User: The target is the OB-fold nucleic acid binding domain-containing protein from Marinimicrobia bacterium.

Target sequence: MGAYGFFLHQKEETKFTDKPSLTISSKDLFWRFEVGEGNNIVGEIVSVSGMITDISDSSISLNNSVICWIEKNSFEKRLNKNDTISLRGRCLGFDKNQKKVQLDYIKILDS

Starting antibody Fv: VH: QVQLVQSGSELKKPGASVKVSCKASGYTSTPYHMNWVRQAPGQGLEWMGWIFVGANVDTYAQGFTGRFVFSLDTSVSTAYLQISSLKAEDTAVYYCARGRLHLDEDGDYTDYMDVWGQGTTVTVSS VL: DIQMTQSPSTLSASVGDRVTITCRASQSIYSGLAWYQQKPGKAPKLLIYKASTLESGVPSRFSGSGSGTEFTLTISSLQPDDFATYYCQQTKGVKYTFGQGTKLEIK

Predicted starting complex, target first:
Amino acid sequence: MGAYGFFLHQKEETKFTDKPSLTISSKDLFWRFEVGEGNNIVGEIVSVSGMITDISDSSISLNNSVICWIEKNSFEKRLNKNDTISLRGRCLGFDKNQKKVQLDYIKILDS
Amino acid sequence: QVQLVQSGSELKKPGASVKVSCKASGYTSTPYHMNWVRQAPGQGLEWMGWIFVGANVDTYAQGFTGRFVFSLDTSVSTAYLQISSLKAEDTAVYYCARGRLHLDEDGDYTDYMDVWGQGTTVTVSS
Amino acid sequence: DIQMTQSPSTLSASVGDRVTITCRASQSIYSGLAWYQQKPGKAPKLLIYKASTLESGVPSRFSGSGSGTEFTLTISSLQPDDFATYYCQQTKGVKYTFGQGTKLEIK
């Protein structure tokens, strides 16, 4: 390796979206907001796992508690109701009328 | 092609209210953020916040958490900015601007305002 | 909140000049920066997003660079249509911030 290799190994910071601030289940994420402890998650990138309970042209719902908003026709994988998936998204907050956490900028994670 | 058409200029007295509309037309099948941006005469752009077109969630910049209210009427594809208890310092051009849900090939995002309304001038004077 | 500082506030230049405008963030915003052009009496127009990606329809004389806290907008050969005010905007998280603007004037 030597001294030359040492200079080349200083890595700059990663992209904002490379490191989720939180890895959590859809049910636990919902619970955080239900008990009033979700505010510090708003605006953060989160990794969320759960079971698909609904799919539309523009959204995926996990455990009927987290809605994940997607660009129409952006599905690269076939997704089905009752599949268990992990995804990364930006937390937008909690819709008190629907009682669901809202995410956008969704990337389905391989696992 | 998305277009944003805003309501016409408003002349108001202090203490009144105003409701600025921003109607989206063209292809609009993808959820998006509707941003509001203020520009006082001779000043720079000031981000006021956004409302998400798809759910009842919004975010306001500091300083806009009181008299300023964002709302939606999805049946007519229209976003609204309501300003109550108008003050002379509310005199400005108010823009709506769309932030789209877009994830690039690397899985990165930034929320950019790619479509802007023409602006609505609100003038508040005695 | 993340503060965005543009420099210079005003820039005088001639057609054909190469100009640069700088934007500094108070903390790292990675590549979460956009550049806008605004002409008097008109809405802003998106030029560059994700720090360096040119929006469709924007002339190739515009380019952006930078990451972290330091960003530049470059116009390689200034044209008459380019005299305008330029704004950077950070888009990290859910609360965004514009820089104060740089007015580009004809010398």

Reply: Every structure and binding effect described here is a computed prediction, not a measurement.

User: With H: and L: marking the sequentially numbered heavy and light chains, and target residues unprefixed, what does H:P31N + H:G99T + H:H102R + L:V94I do?

Reply: The modelled interaction gets stronger, and this design becomes the running best. In CDR-L3, L:I94 keeps valine's contacts with G43 and R90 and also reaches V42. In CDR-H1, H:P31 rests against S58 and W69, whereas asparagine only grazes W69 and I70. In CDR-H3, H:99 still has no steady partner, and H:102 still just brushes E71. H:H33 and L:Y96 lose their hydrogen bonds to R90. The added nonpolar contact may help, but this design alone cannot assign credit.

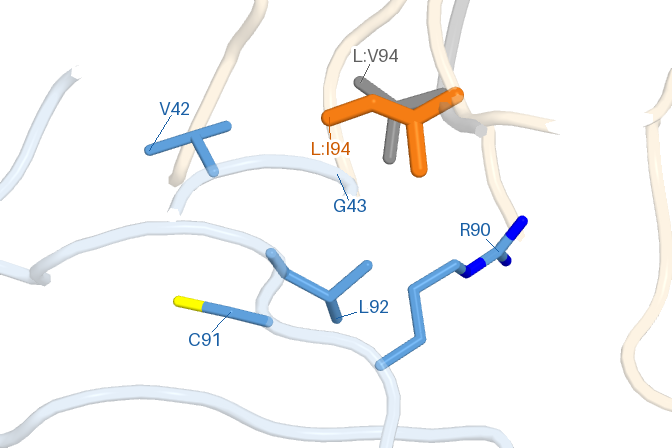
L:V94I beside V42, G43, R90 and L92, with the old side chain gray, the new one orange and target residues blue. In every panel, a dashed line is a polar contact in that particular model; only those that persist from model to model count as bonds in the text.

User: What about H:H33K?

Reply: Predicted affinity is higher, so the substitution is carried forward. Both residues lie against L92 from CDR-H1, but lysine turns histidine's hydrogen bond with D104 into a salt bridge. That charge pairing probably outweighs the cost of sitting near the positive R90.

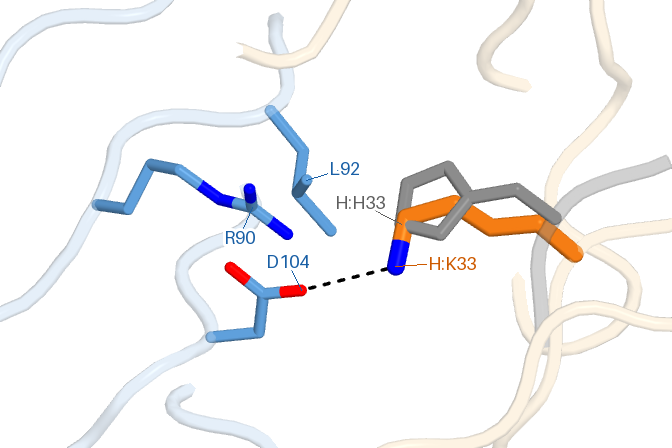
H:H33K with target residues R90, L92 and D104.

User: How does H:T30S + H:N56S + H:L101K + H:D111N fare?

Reply: It is computed to be unfavorable, and the running best stands. In CDR-H3, H:K101 makes a salt bridge with E71, which leucine simply touches. H:N111 stays against Y105 but loses aspartate's backbone hydrogen bond to it and the salt bridge with R90. The serines preserve the earlier contacts, while L:I94 loses touch with R90. No single substitution can be blamed, but a new salt bridge evidently does not guarantee a gain.

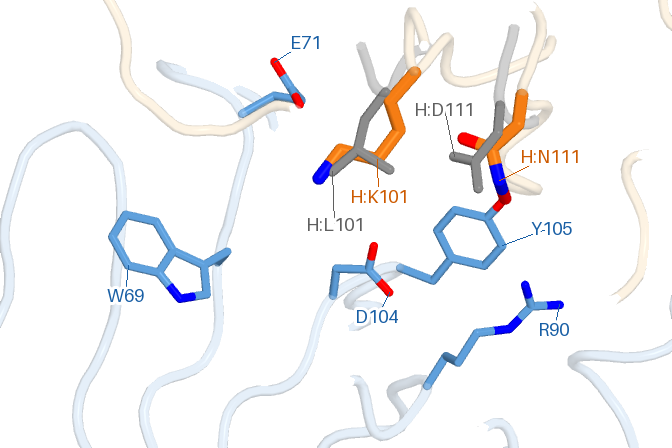
H:L101K + H:D111N with target residues E71, R90 and Y105.

User: And H:F52Y, in CDR-H2?

Reply: The modelled interaction gets weaker, so phenylalanine stays. Either ring sits against W69 and L92. Nearby, H:A55 gains W69, but H:N31 loses it, H:V57 leaves G93, and H:N56 loses its backbone hydrogen bond to D95. The added hydroxyl may suit this nonpolar patch poorly, though the contacts do not settle the cause.

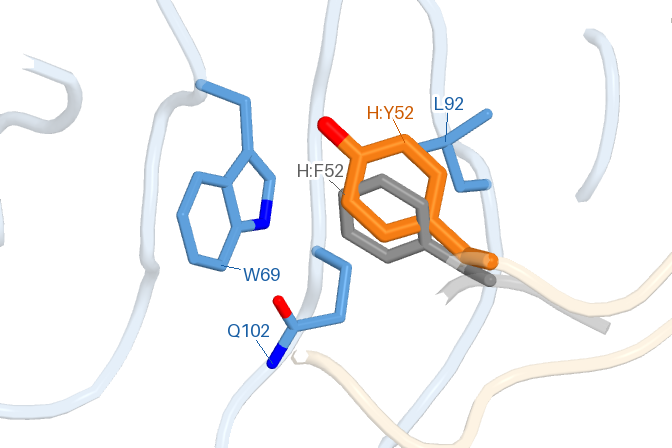
H:F52Y with target residues W69, L92 and Q102.

User: What happens with H:Y109L?

Reply: It is predicted to be harmful and is dropped. This CDR-H3 tyrosine lies against Y105 and I106 and hydrogen bonds to the I106 backbone. Leucine keeps Y105, adding a backbone hydrogen bond there, but loses I106 entirely. H:D111 also loses its hydrogen bonds to Y105. Tyrosine's reach and polar tip plausibly provide an anchor that leucine cannot.

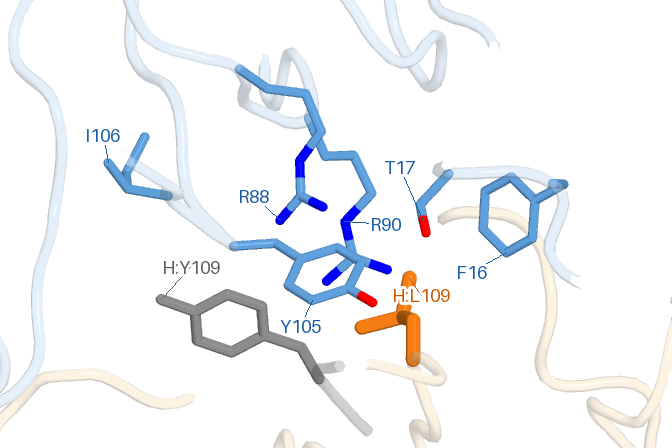
H:Y109L with target residues including Y105 and I106.

User: What does the reversion L:I94V do?

Reply: Predicted affinity is lower, so isoleucine remains. Valine still meets G43 and R90 but falls short of V42. This isolates a substitution from the first design and suggests that isoleucine's extra carbon helps by reaching V42.

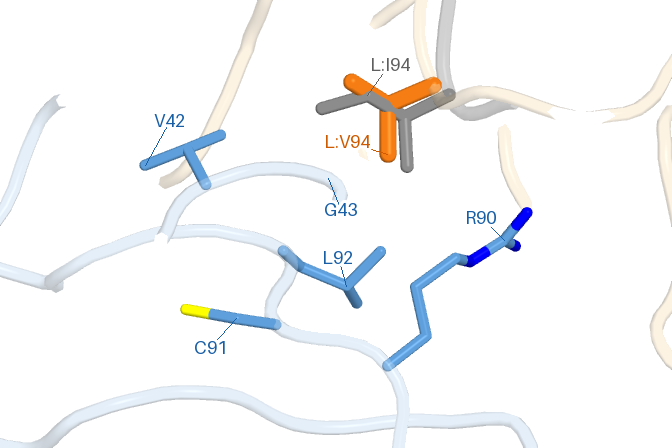
L:I94V with target residues V42, G43 and R90.

User: And L:I94L?

Reply: Predicted affinity is about the same, and the running best keeps isoleucine. Leucine covers V42, G43 and R90 too, and picks up L92 as H:W50 loses it. The position seems to accept either branching pattern, provided the side chain extends to V42.

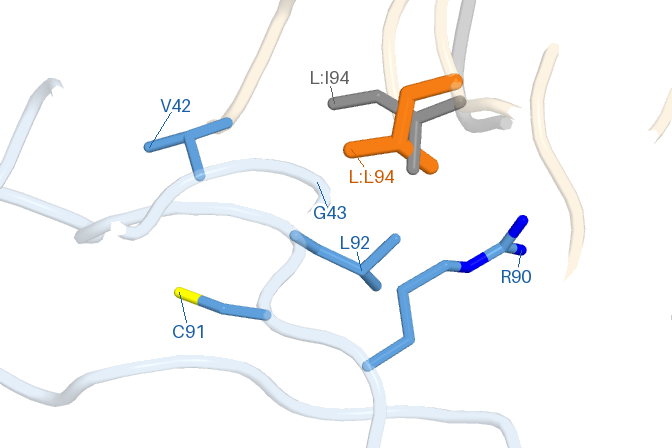
L:I94L with target residues V42, G43, R90 and L92.

User: What comes of H:D108L, in CDR-H3?

Reply: It is predicted to be harmless, but is not adopted. Leucine leans on K15 as aspartate does, and H:T110 gains a backbone hydrogen bond to Y105. Aspartate forms a salt bridge with K15 in the starting design but not in the running best, which may be why its charge is dispensable.

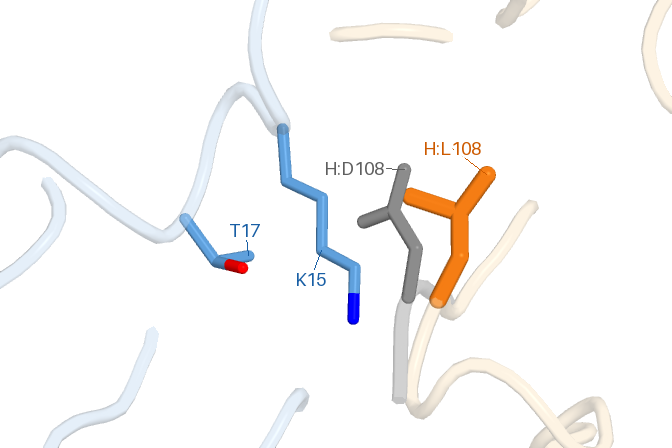
H:D108L with target residues K15 and T17.

User: How about H:D111R?

Reply: The design is about as likely to bind, by the model, and aspartate stays. Arginine gives up the R90 salt bridge and the hydrogen bonds to Y105, and puts a like charge near R90. It still touches Y105 and adds F16, while H:A55 and H:L101 gain W69 and H:V57 gains L92. This new packing may offset the polar losses. The contacts lost with H:F52Y vanish here too, so they alone are unlikely to explain that earlier result.

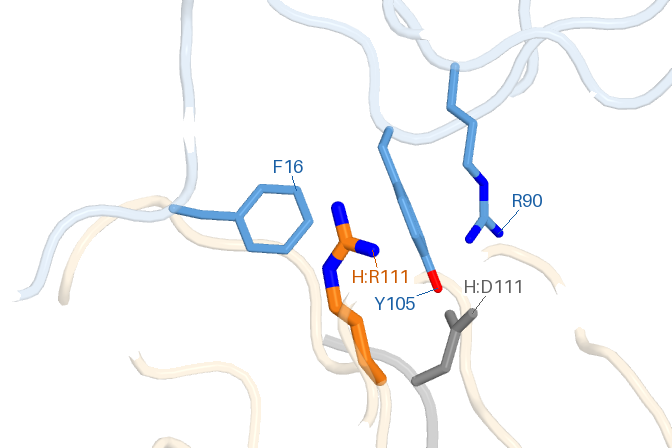
H:D111R with target residues F16, R90 and Y105.

User: What is the effect of H:T30W + H:N31F + H:G107W + L:Y30R?

Reply: The modelled interaction gets much weaker, and none of these is kept. H:W30 meets S58, where threonine only skims W69. H:F31 touches S58, W69 and I70 but lacks asparagine's hydrogen bond to the I70 backbone. H:W107 contacts F16, I45, R88 and K107, where glycine has no steady partner. In CDR-L1, L:R30 trades tyrosine's packing along T14, K15 and F16 for a hydrogen bond to T17.

The antibody also shifts on the target. L:G93 gains a backbone hydrogen bond to R90, but H:Y109 loses its bond to I106, H:D111 its packing with Y105, and L:K92 its contact with F16. The added bulk may displace the loops, though the individual effects cannot be separated.

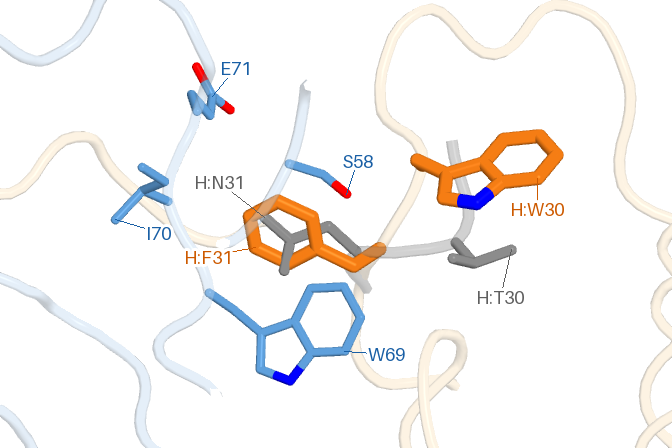
H:T30W + H:N31F with target residues S58, W69, I70 and E71.

User: How does H:Y109M do?

Reply: This design is less likely to bind, by the model, so tyrosine is retained. Methionine keeps Y105 and finds T17 and I45, while H:L103 and H:T110 gain contacts with Y105. Like leucine, however, it neither touches I106 nor bonds to its backbone. That shared loss points to I106 as an important partner.

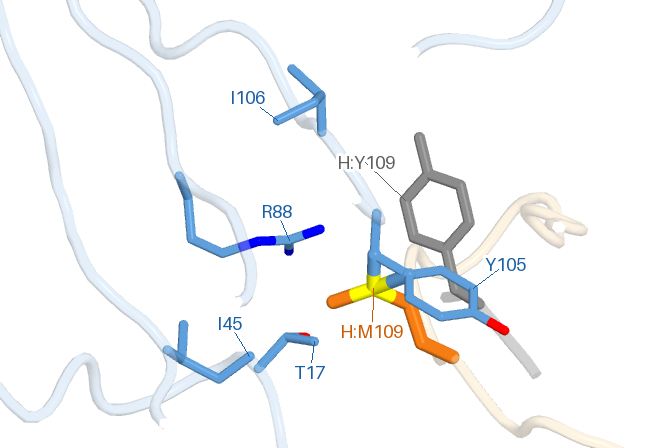
H:Y109M with target residues T17, I45, Y105 and I106.

User: What does H:F52L give?

Reply: It is computed to be neutral, leaving the running best unchanged. Leucine holds L92 and exchanges W69 for Q102, while H:N31 loses its hydrogen bond to I70. Taken with the tyrosine result, this suggests that being nonpolar matters more here than being aromatic.

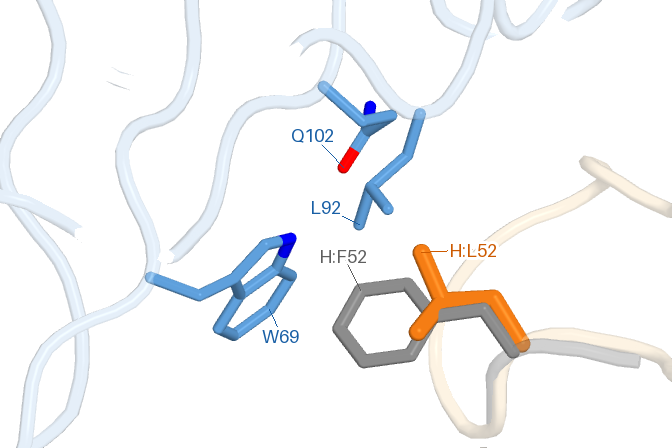
H:F52L with target residues W69, L92 and Q102.

User: And L:Y30L?

Reply: The modelled interaction holds roughly steady, and tyrosine stays. Leucine keeps F16 and touches E13 in place of T14 and K15. This target loop seems to accept either hydrophobic side chain beside F16.

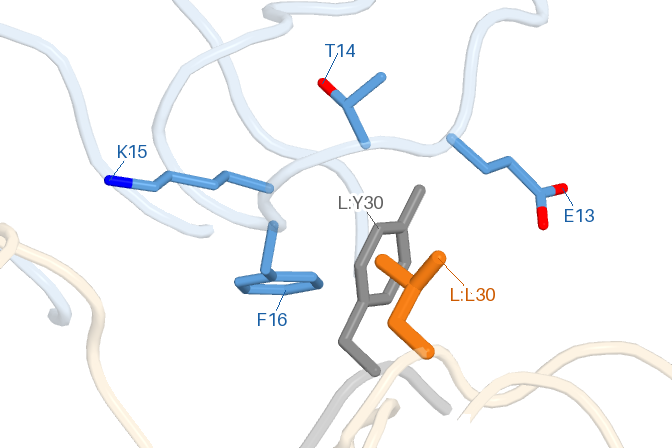
L:Y30L with target residues E13, T14, K15 and F16.

User: What about L:T91S, in CDR-L3?

Reply: Predicted affinity hardly moves, so the substitution is not taken up. Threonine only brushes Y105, and serine is similarly marginal near R90 and Y105. The lost methyl group probably contributes little.

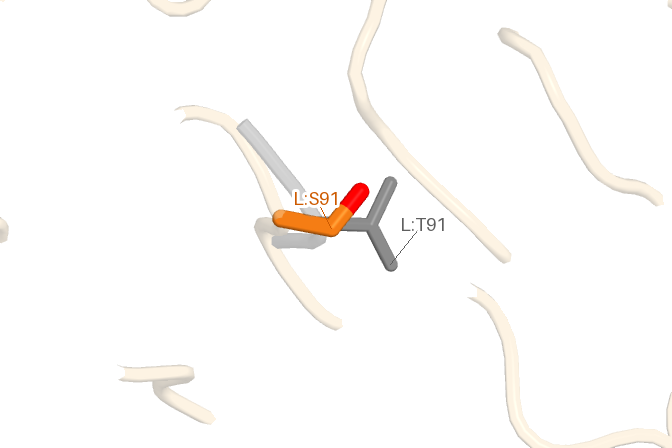
L:T91S, with no target residue close enough to be drawn.

User: Which design is best overall?

Reply: It is the one carrying H:P31N + H:H33K + H:G99T + H:H102R + L:V94I. Its predicted affinity is higher than the starting antibody's, and its interface is modelled with moderate confidence.

Final sequence: VH: QVQLVQSGSELKKPGASVKVSCKASGYTSTNYKMNWVRQAPGQGLEWMGWIFVGANVDTYAQGFTGRFVFSLDTSVSTAYLQISSLKAEDTAVYYCARTRLRLDEDGDYTDYMDVWGQGTTVTVSS VL: DIQMTQSPSTLSASVGDRVTITCRASQSIYSGLAWYQQKPGKAPKLLIYKASTLESGVPSRFSGSGSGTEFTLTISSLQPDDFATYYCQQTKGIKYTFGQGTKLEIK

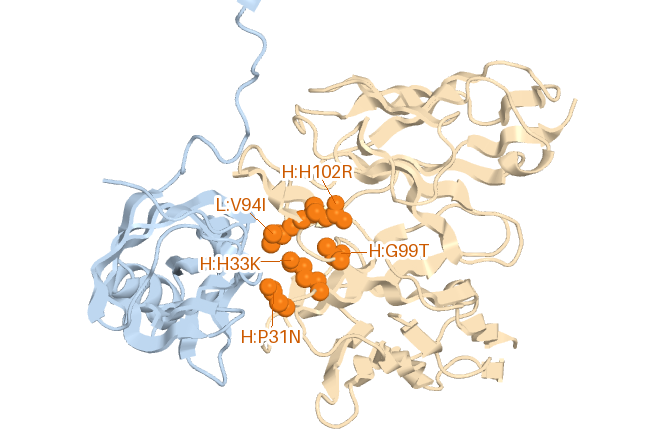
The final complex, with the target pale blue, the antibody pale orange and side chains that differ from the start as orange spheres.

User: What does this target want from a binder?

Reply: The predictions most clearly favor lysine at H:33 to pair with D104, tyrosine at H:109 to engage Y105 and the I106 backbone, and isoleucine or leucine at L:94 to reach V42. They also favor a nonpolar residue, phenylalanine or leucine, at H:52 against L92. Around these, H:N31 meets W69 and I70, CDR-H2 lies along L92, D95 and Q102, and the light chain covers F16.

There is predicted latitude for leucine at L:30 or H:108, serine at L:91 and even arginine at H:111, each taken singly. The predictions argue against tyrosine at H:52, leucine or methionine at H:109, and valine at L:94. They also disfavor H:T30S + H:N56S + H:L101K + H:D111N and, most strongly, large aromatics at H:30, H:31 and H:107 combined with arginine at L:30.